# Tuning a nanobody against ribosomal protein uS17

The target is uS17, a protein of the small ribosomal subunit, from Syntrophotalea carbinolica. The site combines a loop from Asp18 to Asp21, another from Glu53 to Asn57, and the strand and tail from Ile81 to Leu88.

Target sequence: MSKIRGNRKTRVGVVISDKMDKTVVVKVDQMVKHPIYKKYIKRRVTFKAHDEENRCNVGDKVSVVETRPLSRDKRWRVREILEKNVIL

Starting nanobody: EVQLVESGGGLVQAGGSLRLSCAASGSTSGYNQMGWYRQAPGKQRVVVASITSGGYPDYSNSVKGRFTISRDNAKNTVYLQMNSLKPEDTAVYYCWLKFKNSLPYWGQGTQVTVSS

Folding the sequences together gives this model.
């Protein structure tokens, strides 16, 4: 299986807030290597992602891609909704 | 308040098609999305499809390629065209409408039964 190479980073996460117009907060679990103990640990990070069409709902599993800064805190945009998981 | 009225359900044989309609009325200005849930007997309600007020559709994986959601802004109505129906599509289908960061409104549902 081949992967598409590129300069833009992608992440998979879950939408945890959709309160803002065209912006969602996405939770991503990351595996990071501890520099001293050289073992991987899971860290949970959150970040804002652009959602131009207001497509995402809380609970959706999404793919996000790194983009040029759209605002001070927004450097990601939603690329694809991988799984609709609208609670209620 | 928002009222939603579903129609178009019924009995159809496997492989067949149905078109569901949902007419929305009331205080709908500024809504974010409309869509469809379904609930089979003894199971949880699951998302089928959604469409934004700007017309962008999204689908659950189980119906992609078989179902099409669309919107008629003049009639304040959304449609779900269901093709290649399978017995596992049998459920009560609920229309829903939501504003951002809110729980959805939904109607009373319409029964879809797909026989083998």

Numbering runs sequentially along each chain, without an antibody numbering scheme. Nothing here is measured: the complexes are predicted, and every outcome comes from scoring those models. Each step mutates the incumbent, the best design so far.

## Step 1: Asn101His

Asn101His, in the binder's CDR3, leaves predicted binding essentially unchanged. Asparagine rests against the target's Lys19; histidine does too, and adds a hydrogen bond to its backbone. The extra bond brings no evident benefit, so the starting design remains the incumbent.

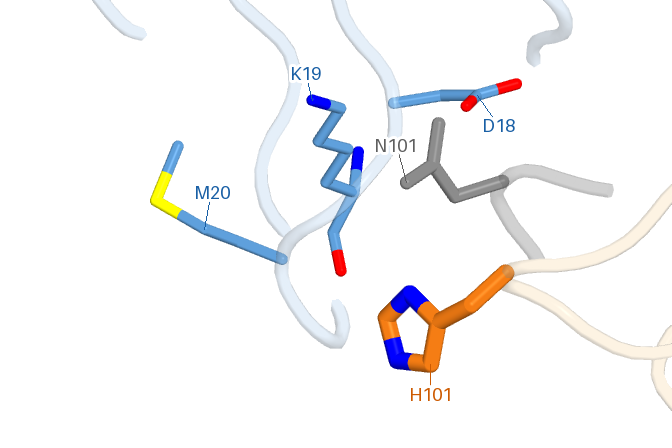
Asn101His beside target Asp18, Lys19 and Met20, with the old side chain gray, the new one orange and target residues blue. Here and below, any dashes link polar atoms that lie close in one sampled model; the text follows the consensus of the predictions, so the two can differ.

## Step 2: Lys98Ala

With Lys98Ala in CDR3, predicted binding is reduced. The lysine forms a salt bridge with target Asp18 and a hydrogen bond with target Asn57, linking two loops of the site. Alanine has neither the reach nor the charge for this, and the model yields no reliable complex.

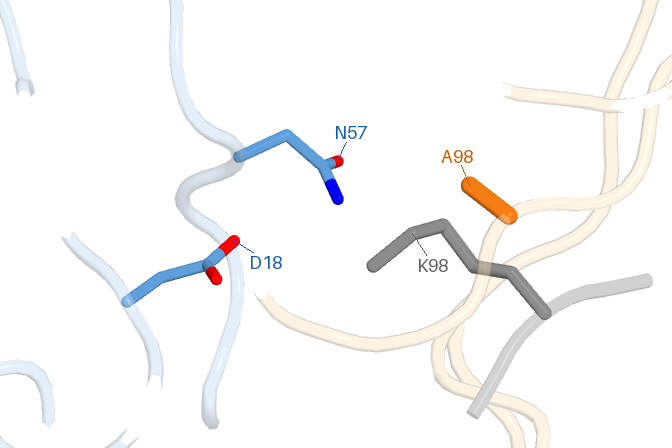
Lys98Ala with target Asp18 and Asn57.

## Step 3: Tyr59Leu and Lys100Tyr

Tyr59Leu in CDR2 and Lys100Tyr in CDR3 together underperform in silico. The binder's Tyr59 only grazes target Lys84, whereas its Lys100 hydrogen-bonds to target Asn54 and the Asp18 backbone. Losing the lysine seems the likelier cost, but the mutant's placement is uncertain and neither mutation is tested alone.

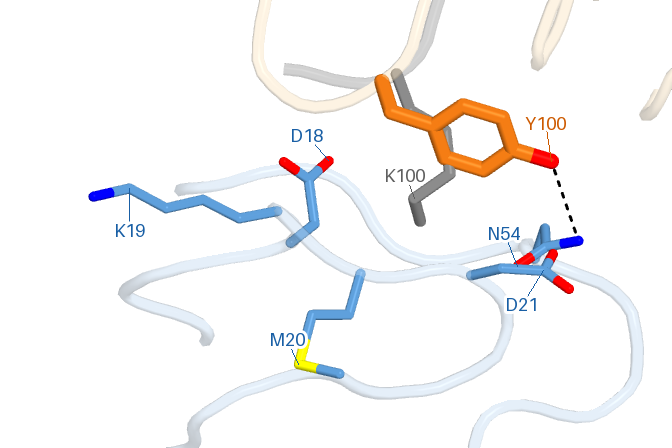
Lys100Tyr near the target's Asp18 to Asp21 loop and Asn54.

## Step 4: Lys98Asp

Lys98Asp is far inferior by the score. No dependable pose emerges, but aspartate would replace the salt bridge to target Asp18 with a like charge. Repulsion could explain why this reversal costs more than alanine does.

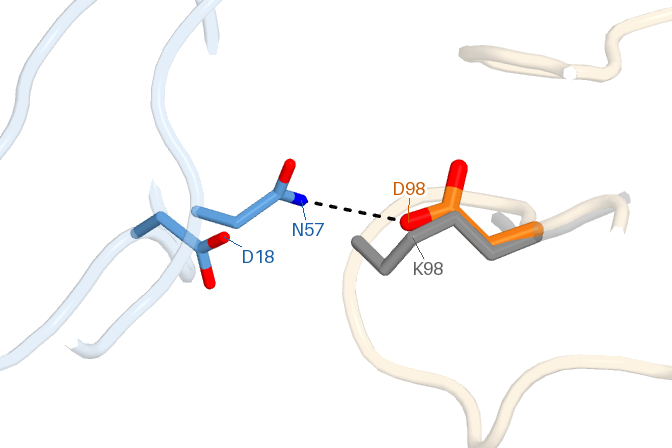
Lys98Asp with target Asp18 and Asn57.

## Step 5: Lys98Leu and Lys100Ser

Combining Lys98Leu with Lys100Ser sharply reduces predicted binding, and the nanobody cannot be placed with confidence. Leucine offers bulk without charge, while serine is probably too short to span target Asp18 and Asn54. CDR3 gives up both of the amino groups it directs at Asp18.

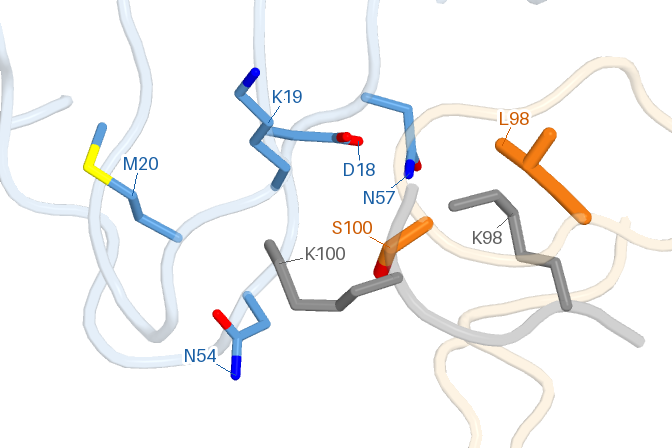
Lys98Leu and Lys100Ser among target Asp18, Lys19, Met20, Asn54 and Asn57.

## Step 6: Asn101Gly

Asn101Gly outperforms the incumbent in silico and replaces it. Where asparagine leans on target Lys19, glycine only brushes Asp18 and Lys19, so added contact does not explain the gain. Glycine allows backbone angles that other residues disfavor, which may help CDR3 settle against this loop.

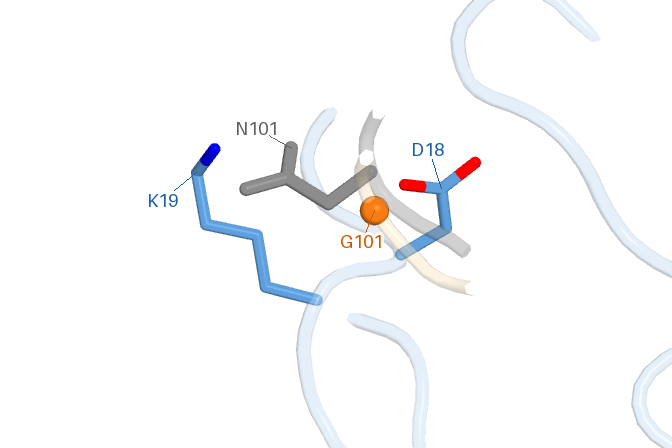
Asn101Gly beside target Asp18 and Lys19.

## Step 7: Ser50Lys, Thr52Ser and Gly101Arg

The trio of Ser50Lys, Thr52Ser and Gly101Arg is much inferior by the score, with no trustworthy pose. In CDR2, Ser50 sits near target Lys84 and Thr52 lies against target Arg55. The mutations would trim the latter contact and put positive charges near target Lys84 and Lys19; any of these could contribute.

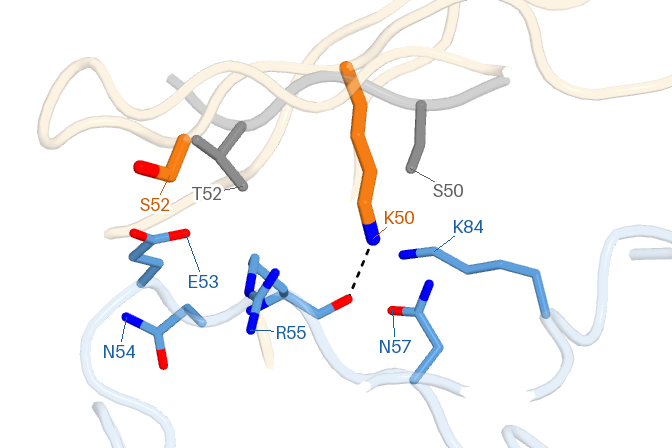
Ser50Lys and Thr52Ser with target Glu53, Asn54, Arg55, Asn57 and Lys84.

## Step 8: Asp58Trp and Pro104Phe

Predicted binding improves with Asp58Trp in CDR2 and Pro104Phe in CDR3, and both are carried forward. Position 58 trades a salt bridge with target Arg55 for contact with Ile81, Glu83 and Lys84, plus a hydrogen bond to the Ile81 backbone. Tryptophan plausibly suits this strand because its broad ring can cover the carbon portions of long side chains while its NH donates a bond.

Phe104 meets target Asn57 and Val86, where proline met Leu88. Elsewhere, the binder's Asn32 takes over from Gln33 in bonding to the target's Asn54 backbone, while Gln33 and Ser50 engage target Lys84. The credit belongs to the pair.

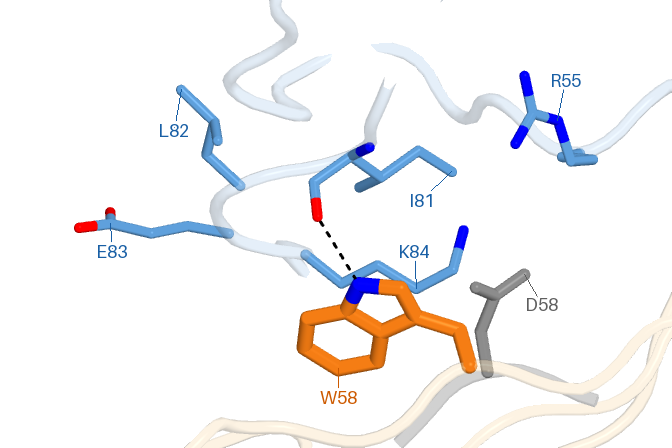
Asp58Trp with target Arg55 and residues Ile81 to Lys84.

## Step 9: Asn32His and Gly54Ser

Asn32His in CDR1, paired with Gly54Ser in CDR2, underperforms in silico. Histidine keeps the bond to the target's Asn54 backbone and lies against that residue, while serine adds a faint touch on target Glu53. However, the binder's Lys98 loses its hydrogen bonds to target Cys56 and Asn57, and Ser102 its backbone bond to target Asp18. Small local gains may come at CDR3's expense.

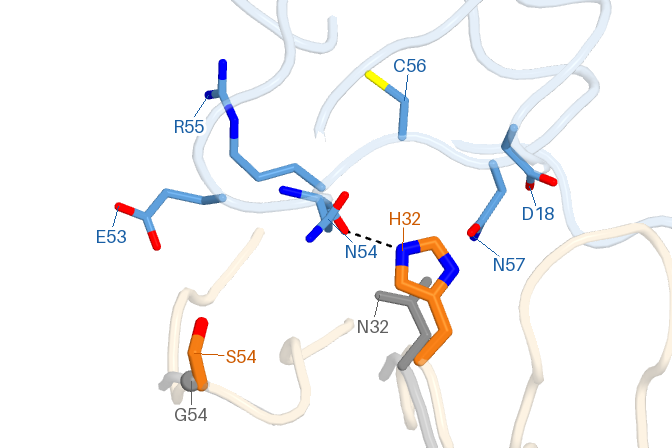
Asn32His and Gly54Ser with target Asp18 and the Glu53 to Asn57 loop.

## Step 10: Asn32His, Gly54Ser and Lys100Arg

Asn32His and Gly54Ser, now joined by Lys100Arg, are inferior to the incumbent by the score. Arginine gains a salt bridge with target Asp21 but gives up lysine's bonds to the Asp18 and Met20 backbones. His32 bonds to target Cys56 and Asn57, just as the binder's Lys98 loses those partners. Since the pair already fares poorly, this says little about arginine itself.

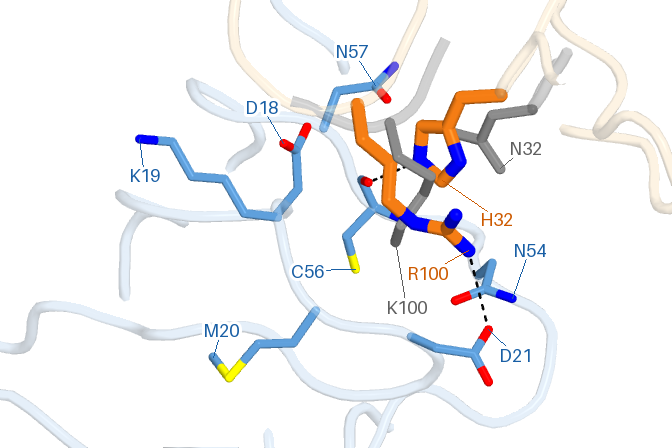
Lys100Arg and Asn32His with target Asp18 to Asp21, Asn54, Cys56 and Asn57.

## Step 11: Asn32His, Gly54Ser and Ser102Gly

Predicted binding falls when Asn32His and Gly54Ser come with Ser102Gly in CDR3. Ser102 hydrogen-bonds with target Asp18 and Val58, whereas glycine merely skims Asp18. His32 reaches target Asn57, but the binder's Lys98 loses its salt bridge, and Thr52 and Tyr56 lose interactions with target Arg55. Those losses probably outweigh the gain.

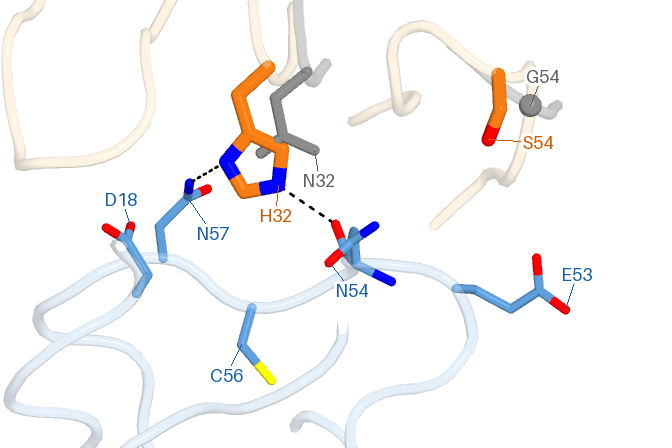
Asn32His and Gly54Ser near target Asp18, Glu53, Asn54, Cys56 and Asn57.

## Step 12: Asn32Ser and Thr52Tyr

Asn32Ser with Thr52Tyr underperforms badly in silico, leaving the binding mode unresolved. Serine may fall short of the target's Asn54 backbone, which Asn32 reaches. Tyrosine may be too large for the space threonine occupies beside target Arg55.

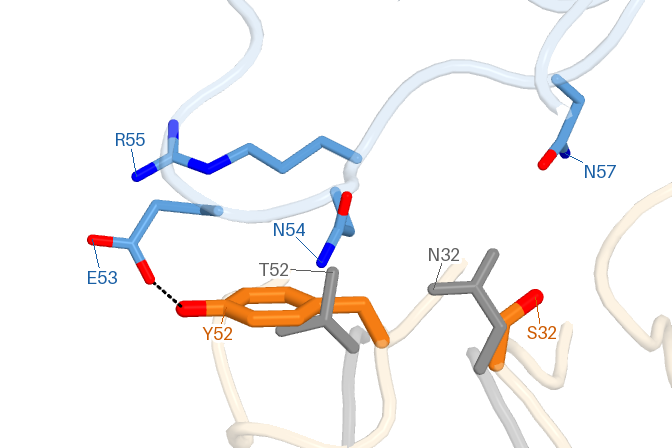
Thr52Tyr and Asn32Ser with target Glu53, Asn54, Arg55 and Asn57.

## Step 13: Gln33Thr, Ser50Val and Lys100Thr

Together, Gln33Thr, Ser50Val and Lys100Thr cause a large drop in predicted binding, and no credible complex appears. Gln33 in CDR1 hydrogen-bonds to target Asn57, Lys84 and the Arg55 backbone, while Lys100 bridges two target loops. Short, branched threonines are unlikely to reproduce either network, and valine changes the contact with target Lys84 as well.

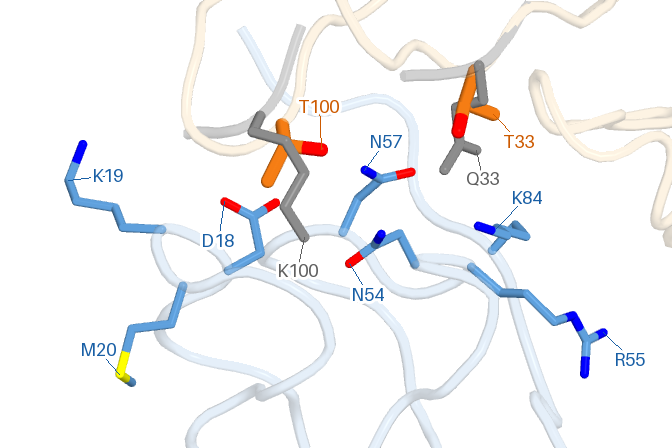
Lys100Thr and Gln33Thr with target Asp18 to Met20, Asn54, Arg55, Asn57 and Lys84.

## Step 14: Lys100Leu, Ser102Thr and Phe104Leu

Lys100Leu, Ser102Thr and Phe104Leu make CDR3 inferior by the score. Leu100 touches target Lys19, Asp21 and Asn54 but cannot supply lysine's hydrogen bonds. Thr102 makes no lasting contact, and Leu104 keeps target Val86 while losing Asn57. New contacts from the binder's Tyr31 to target Glu53 and Asn54 apparently fail to make up the difference.

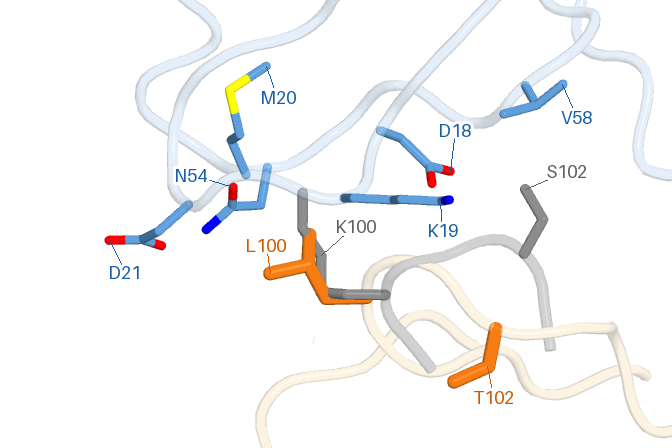
Lys100Leu and Ser102Thr with target Asp18 to Asp21, Asn54 and Val58.

## Step 15: Tyr56Arg, Lys100Arg and Phe104Pro

The combination of Tyr56Arg, Lys100Arg and Phe104Pro is superior by the score and becomes the incumbent. In CDR2, Arg56 keeps tyrosine's contact with target Glu53 and Arg55 and adds a salt bridge to Glu53, though it sits close to Arg55's like charge. Arg100 leaves target Asn54 to lie along Asp18 to Asp21, bonding to the Lys19 backbone and forming a salt bridge with Asp21.

The restored Pro104 nestles against the target's hydrophobic Val86, Ile87 and Leu88. The binder's Asn32 picks up a bond to target Asn57 as Lys98 loses its own. Better charge pairing is a reasonable explanation, but no single mutation can claim the gain.

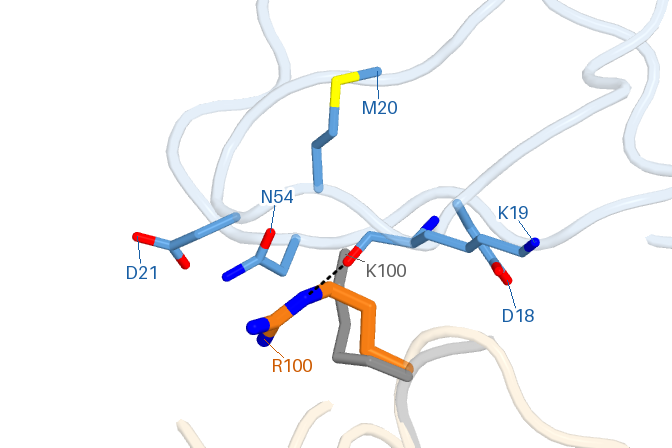
Lys100Arg with target Asp18 to Asp21 and Asn54.

## Step 16: Arg100Lys, Gly101Trp and Leu103Phe

Arg100Lys, Gly101Trp and Leu103Phe, all in CDR3, greatly reduce predicted binding. Lysine returns to target Asp18 and Asn54, abandoning the Asp21 salt bridge. Trp101 bonds to the target's Asp18 and Lys19 backbones and Phe103 meets Ile87, yet CDR1 loses bonds to target Asn54 and Asn57. The bulky rings may shift the whole fit.

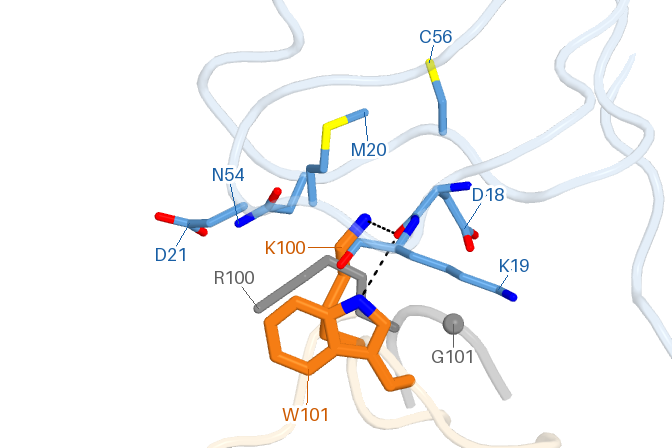
Arg100Lys and Gly101Trp with target Asp18 to Asp21, Asn54 and Cys56.

## Step 17: Ser50Lys, Lys98Arg and Leu103Met

A design carrying Ser50Lys, Lys98Arg and Leu103Met heavily underperforms in silico and has no well-defined pose. Arginine preserves the charge facing target Asp18 but changes its shape, and Lys50 would again approach target Lys84. Leu103 has only slight contact with target Ile87 and Leu88, so the other two seem likelier causes.

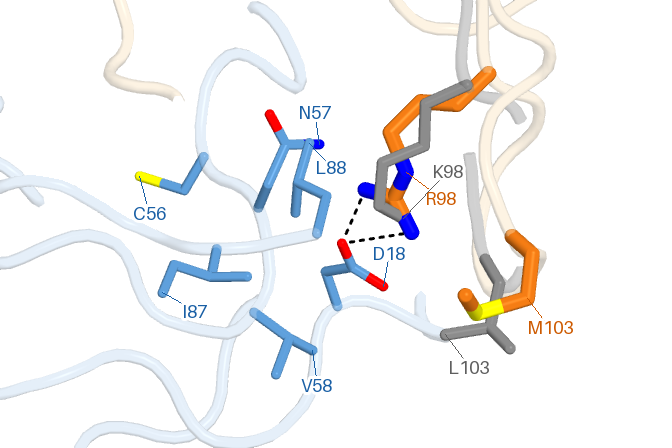
Lys98Arg and Leu103Met with target Asp18, Cys56 to Val58, Ile87 and Leu88.

## Step 18: Asn32His and Gly54Ser

On the current incumbent, Asn32His and Gly54Ser reduce predicted binding. Histidine keeps the bond to target Asn57 and swaps a backbone bond from Asn54 to Cys56, while Ser54 again grazes target Glu53. These modest changes do not explain the decline.

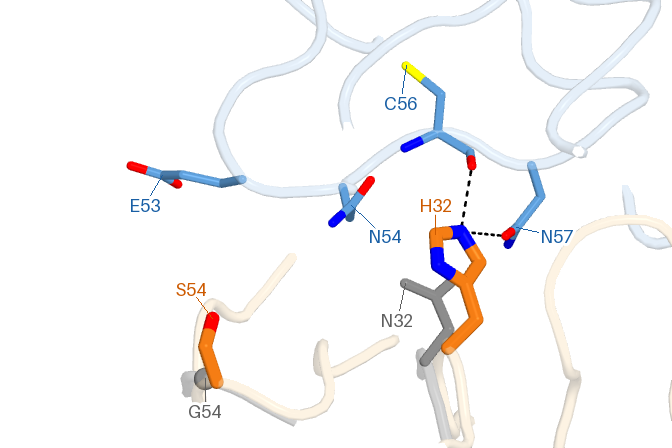
Asn32His and Gly54Ser with target Glu53, Asn54, Cys56 and Asn57.

## Step 19: Arg100Lys, Gly101Leu and Leu103Ile

Arg100Lys, Gly101Leu and Leu103Ile prove far inferior by the score. Lysine bonds to the target's Asp18 backbone but misses Asp21. Leu101 leans on target Lys19 without glycine's backbone bond to Asp18, and Ile103 has no stable contact. The binder's Lys98 also loses its salt bridge, suggesting that CDR3 sits less well overall.

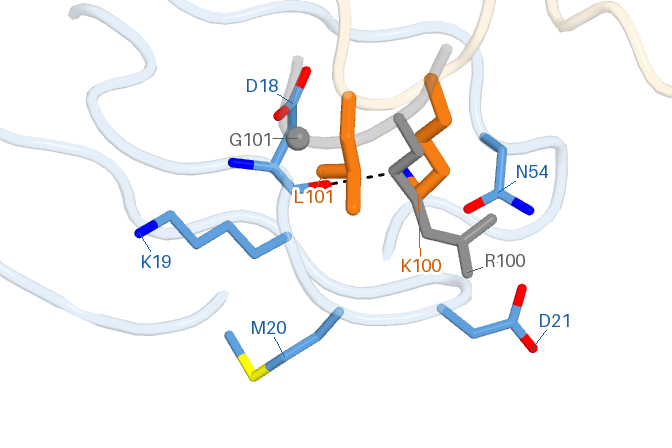
Arg100Lys and Gly101Leu with target Asp18 to Asp21 and Asn54.

## The best design

The design from step 15 is the best overall, differing from the start by Tyr56Arg, Asp58Trp, Lys100Arg and Asn101Gly. Its predicted binding is much improved, though the modelled interface is only moderately confident.

Final sequence: EVQLVESGGGLVQAGGSLRLSCAASGSTSGYNQMGWYRQAPGKQRVVVASITSGGRPWYSNSVKGRFTISRDNAKNTVYLQMNSLKPEDTAVYYCWLKFRGSLPYWGQGTQVTVSS

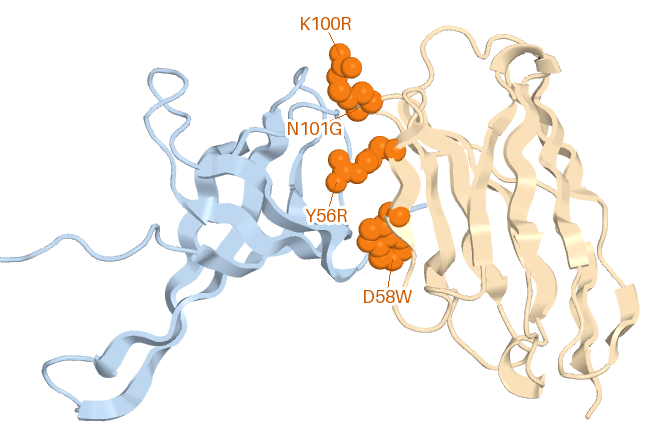
The whole final complex, with the target pale blue, the binder pale orange and side chains that differ from the start as orange spheres.

## What this target wants

The predictions favor positive side chains facing the target's acidic residues: binder Lys98 at Asp18, Arg100 at Asp21 and Arg56 at Glu53. Lys98 has the firmest support, since single replacements there fare poorly, while the arginines are favored only as part of a combination. Glycine at binder position 101 is the one gain isolated to a single mutation.

Against the target's Asn54 to Asn57 loop, the models favor hydrogen-bonding amides at binder positions 32 and 33, with Thr52 beside Arg55. Along the target's strand and tail they favor ring-shaped side chains: binder Trp58 over Ile81 to Lys84, and Trp96, Pro104 and Trp106 around Val86.

The predictions argue against removing or reversing the charge at binder position 98, and against pairing His32 with Ser54. More tentatively, because these come only in combinations, they disfavor uncharged residues at binder position 100, lysine at 50, and arginine, tryptophan or leucine at 101.